Biochemist: The target is the bacterial addiction module toxin RelE: MRIFKYNKFSQFAKKHHLDDATLCKVVWEMEDGIIHADLGGGVFKQQVARKGQGKSGGYRVIVLYKISKLALFVHGFSKSDEDNISPAQEEKFKDLSRLYLGLSEKWLNKLAANKEFTEVRYDEKEK

The starting nanobody is: EVQLVESGGGLVQAGGSLRLSCVASGISFFYKMMAWYRQPPGNERDWVATIIQGITQVADSVKGRFTVSRDNAKNTLYLQMNSLEPEDTATYYCWDVGNFIWGQGTLVTVSS

A model of the two together, with the target as the first chain:
Amino acid sequence: MRIFKYNKFSQFAKKHHLDDATLCKVVWEMEDGIIHADLGGGVFKQQVARKGQGKSGGYRVIVLYKISKLALFVHGFSKSDEDNISPAQEEKFKDLSRLYLGLSEKWLNKLAANKEFTEVRYDEKEK
Amino acid sequence: EVQLVESGGGLVQAGGSLRLSCVASGISFFYKMMAWYRQPPGNERDWVATIIQGITQVADSVKGRFTVSRDNAKNTLYLQMNSLEPEDTATYYCWDVGNFIWGQGTLVTVSS
Repeated sequence: MRIFKYNKFSQFAKKHHLDDATLCKVVWEMEDGIIHADLGGGVFKQQVARKGQGKSGGYRVIVLYKISKLALFVHGFSKSDEDNISPAQEEKFKDLSRLYLGLSEKWLNKLAANKEFTEVRYDEKEK
Repeated sequence: EVQLVESGGGLVQAGGSLRLSCVASGISFFYKMMAWYRQPPGNERDWVATIIQGITQVADSVKGRFTVSRDNAKNTLYLQMNSLEPEDTATYYCWDVGNFIWGQGTLVTVSS
């Protein structure tokens, strides 16, 4: 399983203190079948709690996801700022999903090396 | 300001070939991830090929028939399409993936 952050999402995560351990928990929930909203085409909207708070006042994240293979975080917003994504944004994420979920491992390594994504590292001890 | 302009579409018989071009202004392709997508009539837009730096990948449905390349001096992306089939009929779009900039599209019609 490989987990990545898109550059714009990395800025969001840094600003809102969404650390890699929190992002990994989102992915492991999805691997366990916990899907909050399936937007179609491998695009998912998942809830994330604010650090030290429950999920009710937290964030929403858009994840391009293929079970047991790839999770790519592409967009984030607070509940108060953006309750739903627009149809134009949804089509945008589906276009990305069609591309990224089809890429080989060689391509994923190349994109990470060129700083198109940042790979989310996780500690097996923290599972 | 970035603009992408596709050309080279047209009517071609099955088994034929076409070369599509995408000319960019306002950006350099050199480090950019660029892609070709196509939208068949009445269907959703779908991925065809990607290129970054010298690494290319094409969709399985066109593997062995389509090749993506670029000419950095002309700031032009190419899609060489060989052994065309009626199922390849679509509007073809060039995409600057990182900036979410699409061209206007060029229509390819493959008749049997």

How does it sit?

Structural biologist: The structures and binding outcomes here all come from a model's predictions, not from measurement. Numbering is sequential along each chain, not an antibody scheme. The nanobody lies against a mostly helical surface. Its M33, W47, T50, W95 and V97 surround target L99, while CDR2 covers target W107. Framework residues E44 and R45 form salt bridges with target R98 and D95, respectively.

Biochemist: What does T56L+G98P do? Binder T56 only grazes target W107, and G98 grazes target Y6.

Structural biologist: It is predicted to weaken binding, and no reliable pose emerges. Proline may constrain CDR3 unfavorably, but the changes cannot be separated.

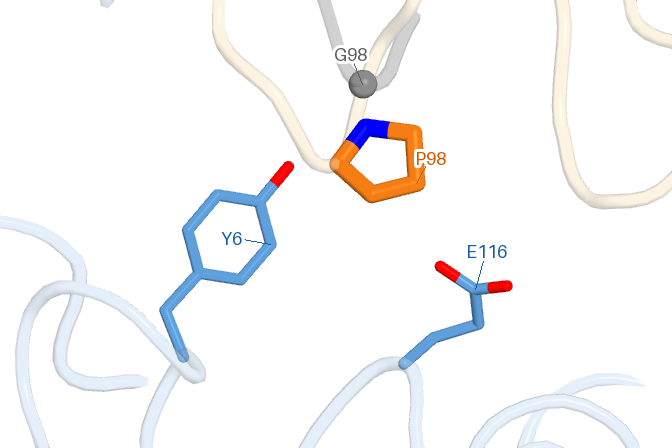
G98P near target Y6 and E116, with the old residue gray, the new one orange and the target's residues blue. Each close-up shows one of several predicted models, with close polar atoms joined by dashes; some don't hold up in repeat predictions, and the text doesn't count them.

Biochemist: And M33L+W95Q? M33 rests on target L99, Y100, W107 and L111, and W95 on target D95, L96 and L99.

Structural biologist: Predicted binding is far weaker, with no dependable pose. Replacing a broad aromatic ring with polar glutamine could uncover the target's leucines, though M33L may contribute.

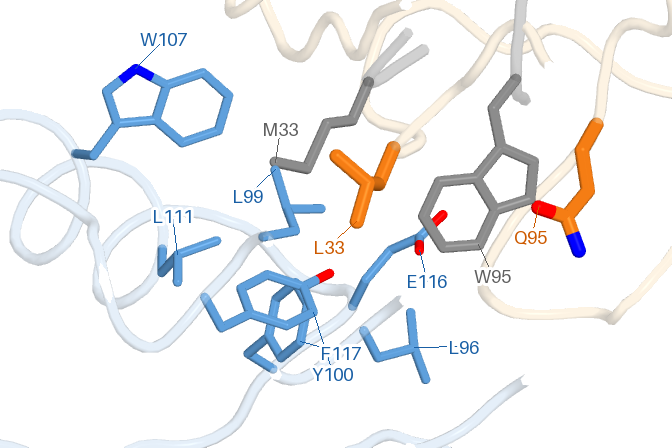
M33L+W95Q among target residues including L96, L99, Y100 and W107.

Biochemist: What about Q53D+G98R? Q53 hydrogen-bonds to target K110 and N114, while G98 hardly reaches target Y6.

Structural biologist: This variant is predicted to bind more tightly and becomes the current lead. D53 lies against target K110 and forms a salt bridge with it, and binder R98 pairs with target E116. Matching opposite charges probably helps, though either pair could matter more.

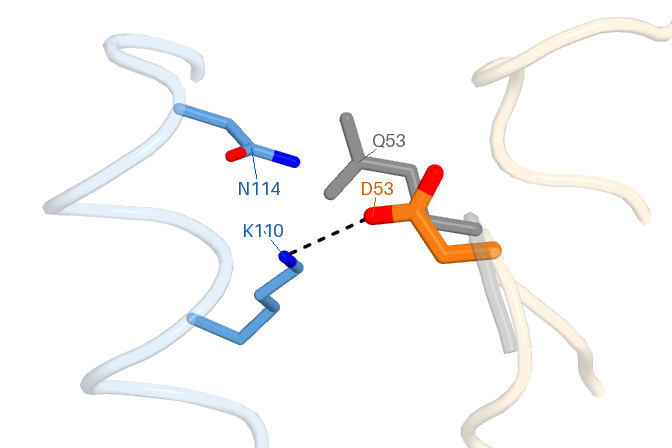
Q53D beside target K110 and N114.

Biochemist: On that lead, I55F+F100Y? I55 touches target W107 and K110, and F100 touches target K92 and L96.

Structural biologist: Predicted binding is about the same, so neither is kept. F55 adds target K106, and binder Y100 hydrogen-bonds to target Y6. Binder Y37 and W47 gain packing, while T50 loses target L99. Extra contacts need not mean a better interface.

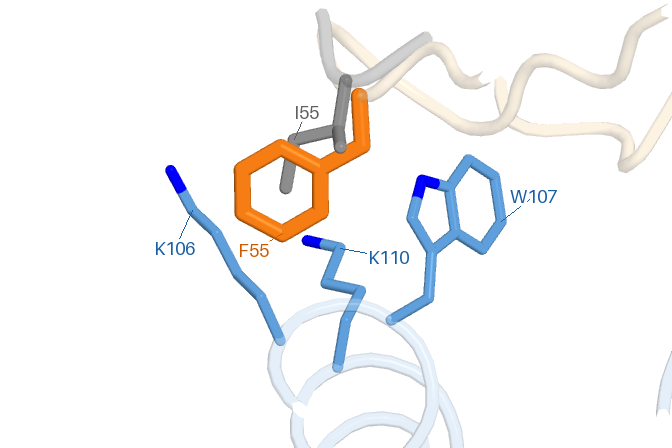
I55F beside target K106, W107 and K110.

Biochemist: How about I52F+I55S? Both isoleucines lean on target W107 and K110.

Structural biologist: It is about as likely to bind, by the model, and the lead stays. F52 also reaches target L111 and N114, while S55 keeps its neighbors and hydrogen-bonds to target K110. These positions may be tolerant, or the larger ring may offset the smaller serine.

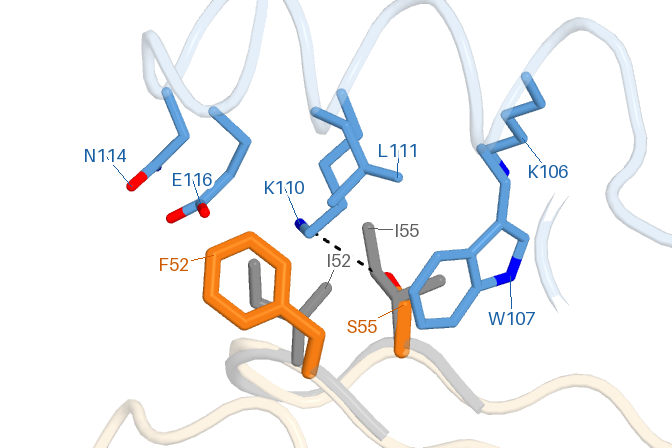
I52F+I55S with target residues including W107, K110, L111 and N114.

Biochemist: And M33F+I55L? M33 sits against target L99, Y100, W107 and L111, and I55 against target W107 and K110.

Structural biologist: The pair is predicted to strengthen binding, and both are carried forward. Each keeps the old contacts, with F33 adding target E116 and L55 adding target K106. Binder W47 and I52 also reach target G102 and N114, respectively. A rigid ring may fill the hydrophobic patch better than methionine, but its effect is not isolated.

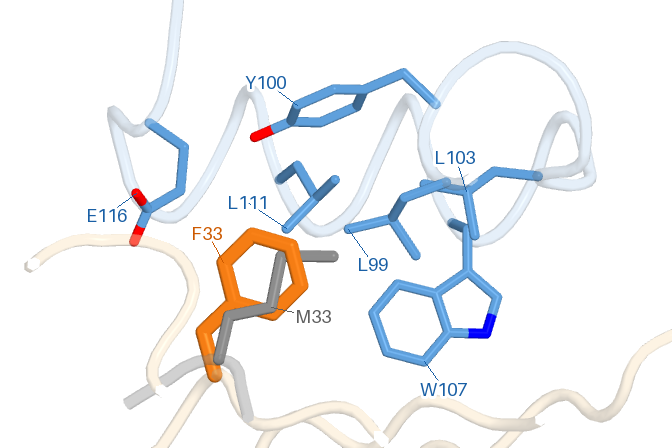
M33F among target residues including L99, Y100, W107 and L111.

Biochemist: What happens with F33V+T50Y? F33 covers that patch, and T50 touches target L99 and W107.

Structural biologist: It is far less likely to bind, by the model, which cannot place it confidently. Valine may leave a gap, while tyrosine may crowd a space that fits threonine.

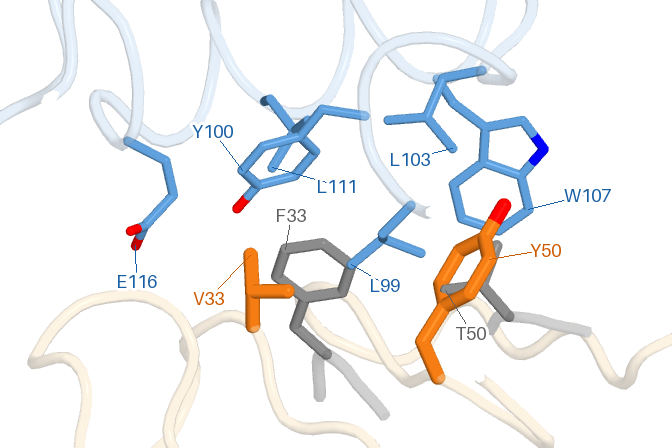
F33V+T50Y with target residues including L99, L103 and W107.

Biochemist: And T50D+L55V+F100L? T50 meets target L99 and W107, L55 meets target K106, W107 and K110, and F100 meets target K92 and L96.

Structural biologist: These are expected to hurt greatly, and the pose is uncertain. Burying aspartate's charge against hydrophobic residues is a plausible cost, though the other changes also remove packing surface.

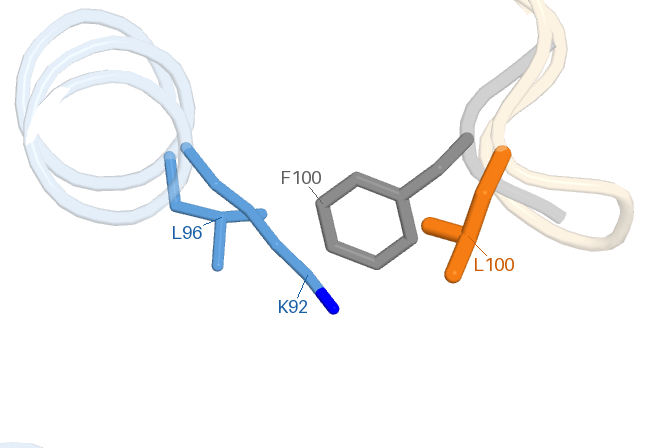
F100L near target K92 and L96, with the variant laid onto the earlier design's pose.

Biochemist: What of F33V+L55M? F33 spans the hydrophobic patch and target E116, and L55 lies along target K106, W107 and K110.

Structural biologist: It is predicted to bind far more weakly. M55 keeps leucine's contacts, but V33 retains only target E116, and binder D53 stops packing against target K110. Short, branched valine apparently cannot reach the patch, which fits both variants containing it.

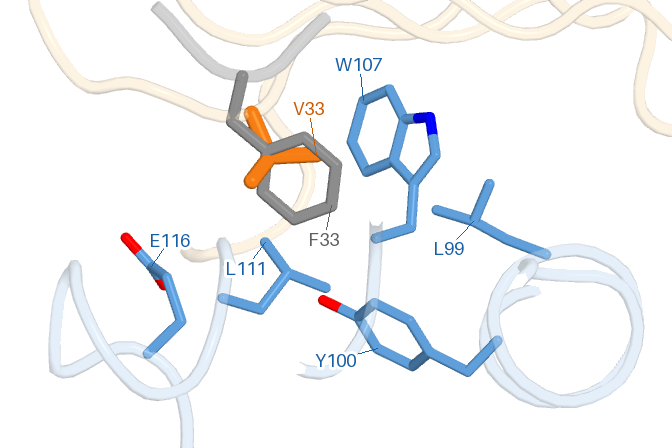
F33V with target L99, Y100, W107, L111 and E116.

Biochemist: And F33L+I52L? F33 has those same partners, and I52 touches target W107, K110 and N114.

Structural biologist: Predicted binding hardly moves, so the lead stands. L33 holds target Y100 and W107, and L52 holds target W107 and K110. Leucine extends farther than valine, and reaching the target's tryptophan may be enough.

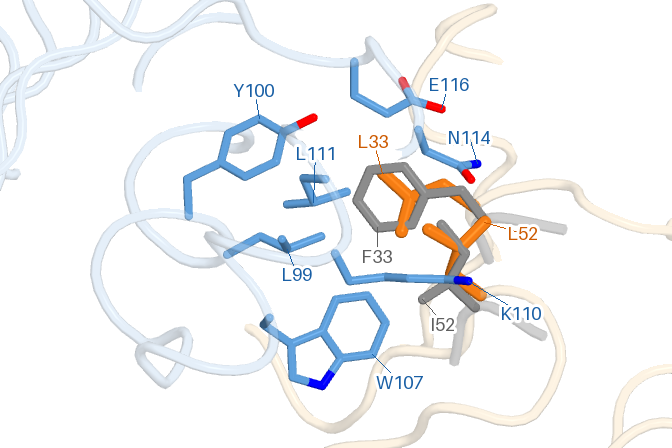
F33L+I52L with target residues including Y100, W107 and K110.

Biochemist: How does I52L+V58D+F100Y fare? I52 contacts target W107, K110 and N114, V58 has no lasting partner, and F100 contacts target K92 and L96.

Structural biologist: Predicted binding is stronger, making this the current lead. L52 keeps the same partners, and D58 finds no stable one. Binder Y100 stays on target K92, gives up L96 and hydrogen-bonds to target D95, while binder W47 gains target L103. The new hydroxyl may help, but I52L and F100Y each appear in neutral variants too, so the contacts do not settle the cause.

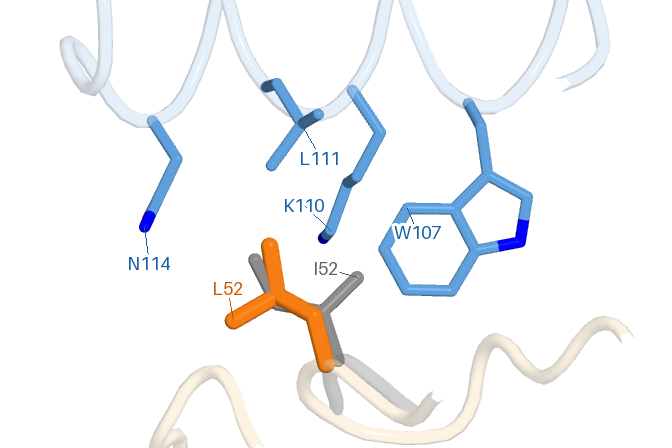
I52L beside target W107, K110, L111 and N114.

Biochemist: What about S28L+Y31K+G54D? None of the old residues consistently touches the target.

Structural biologist: The prediction is essentially unchanged, and they are not kept. The replacements make no lasting contact either, which probably explains it.

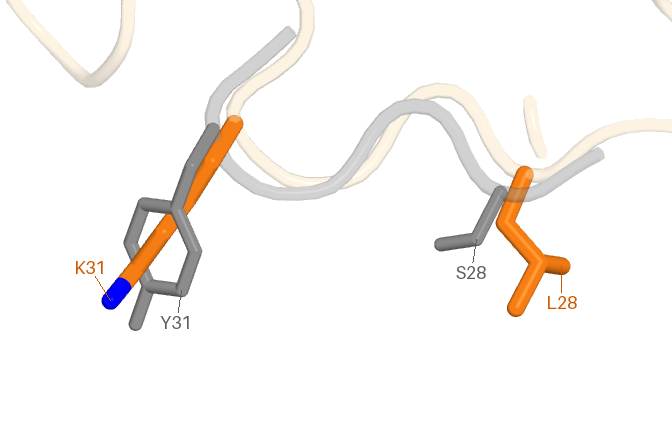
S28L+Y31K, with no target residue close enough to draw.

Biochemist: And F33Y+D53L+Y100F? F33 covers the patch and target E116, D53 pairs with target K110, and binder Y100 meets target K92 and D95.

Structural biologist: This combination is expected to hurt. Y33 keeps the patch but loses target E116. L53 touches target K110 without a salt bridge, and binder L52 loses that lysine. F100 regains target L96 but cannot hydrogen-bond to D95, and binder Y37 loses its bond to the backbone of target L99. The lost polar interactions are a likely cause, with no single change isolated.

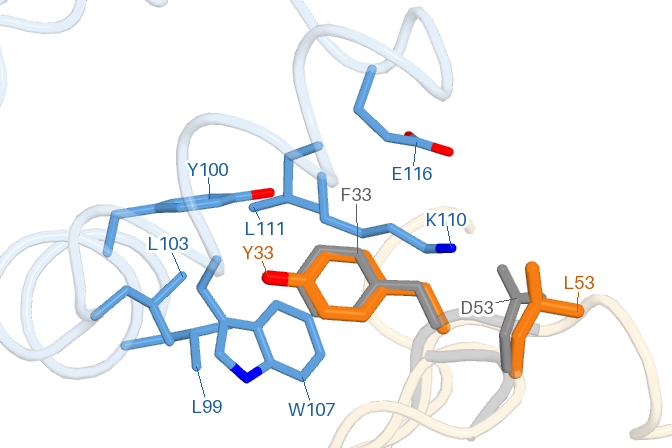
F33Y+D53L with target residues including L99, W107, K110 and E116.

Biochemist: What does S28L+K32S do? Neither old residue has a steady partner on the target.

Structural biologist: It is expected to make little difference, so the lead remains. Neither replacement engages the target, and binder L52 loses target N114, suggesting that contact is dispensable.

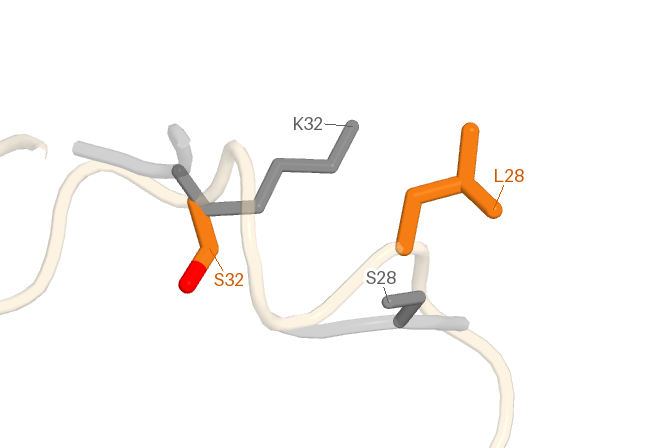
S28L+K32S, with no target residue near enough to show.

Biochemist: And D53Q+L55A? D53 bridges to target K110, and L55 rests on target K106, W107 and K110.

Structural biologist: The variant is predicted to bind more weakly. Q53 offers target K110 a hydrogen bond in place of the salt bridge, A55 loses target K106, and binder W47 loses target R98. Both variants that remove D53 decline, suggesting its charge matters, though each carries other changes.

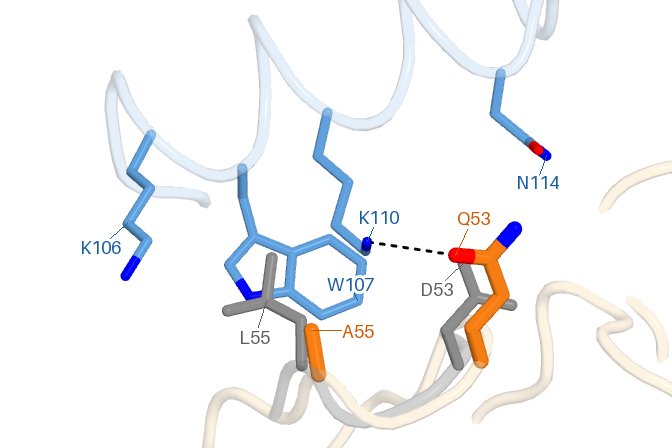
D53Q+L55A beside target K106, W107, K110 and N114.

Biochemist: How about Y31K+N99R? Neither Y31 nor N99 keeps hold of the target.

Structural biologist: Predicted binding stays level, and the lead is retained. Neither new charge finds a steady partner, probably why they add nothing. Binder Y100 gains packing on target D95, while D53 loses its packing on target K110 but keeps the salt bridge.

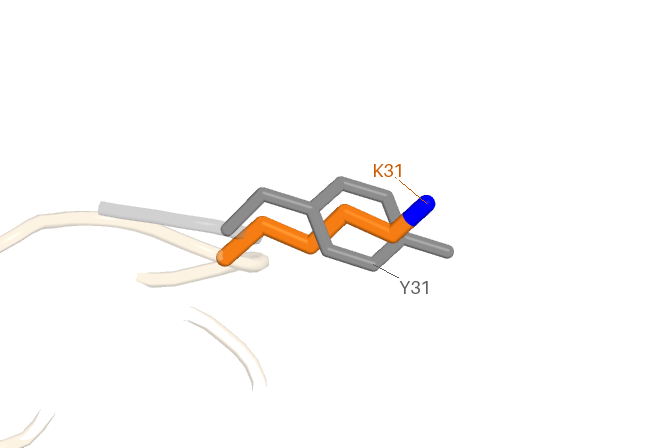
Y31K, with no target residue within drawing distance.

Biochemist: And S28I+K32A+F33L? S28 and K32 lack lasting contacts, while F33 touches target L99, Y100, W107, L111 and E116.

Structural biologist: It is predicted to bind about equally well and is not adopted. I28 and A32 remain unengaged, and L33 keeps only target W107. Binder R98 adds packing against target E116, while L52 loses target N114. Again, reaching the tryptophan seems to distinguish leucine from valine.

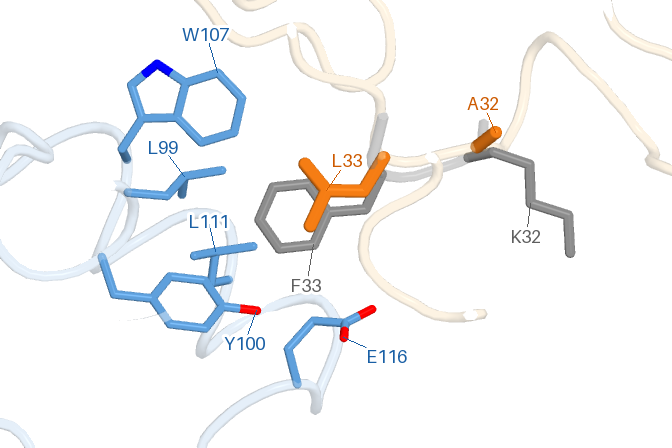
K32A+F33L with target L99, Y100, W107, L111 and E116.

Biochemist: Which design is best overall?

Structural biologist: The one carrying M33F+I52L+Q53D+I55L+V58D+G98R+F100Y. It is predicted to bind far more tightly than the start, with a confidently modelled interface. Its sequence is: EVQLVESGGGLVQAGGSLRLSCVASGISFFYKFMAWYRQPPGNERDWVATILDGLTQDADSVKGRFTVSRDNAKNTLYLQMNSLEPEDTATYYCWDVRNYIWGQGTLVTVSS

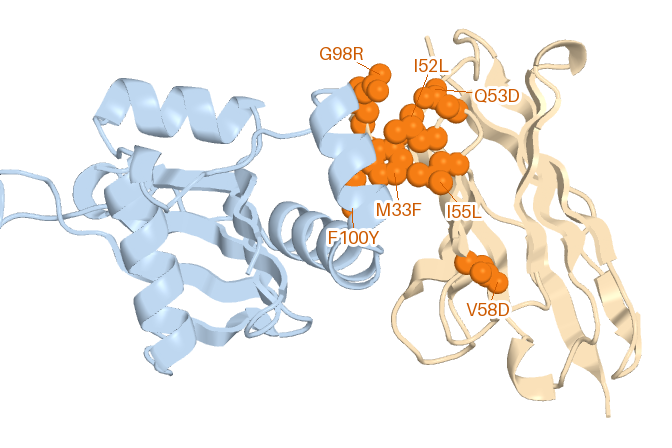
The final complex, with the target pale blue, the binder pale orange and side chains that differ from the start as orange spheres.

Biochemist: So what does this target want from a binder?

Structural biologist: The predictions favor hydrophobic cover over target L99 and W107, bordered by complementary charges. Binder position 33 suits phenylalanine, with leucine tolerated. Leucines at 52 and 55 lie along target W107 and K110, though both positions accept some variety. Around them, binder D53 pairs with target K110, binder R98 pairs with target E116, and binder Y100 hydrogen-bonds to target D95. These arrive in combinations, so their individual worth is inferred.

The modelled interface also retains a small, uncharged T50, aromatic Y37, W47 and W95, the framework salt bridges from E44 and R45, and Q57's hydrogen bonds to the target backbone. Changes at binder 28, 31, 32, 54 and 99 make little predicted difference. The predictions most consistently disfavor valine at 33 and losing the negative charge at 53. Less certainly, they argue against a bulky or charged residue at 50, glutamine at 95, and leucine at 56 together with proline at 98.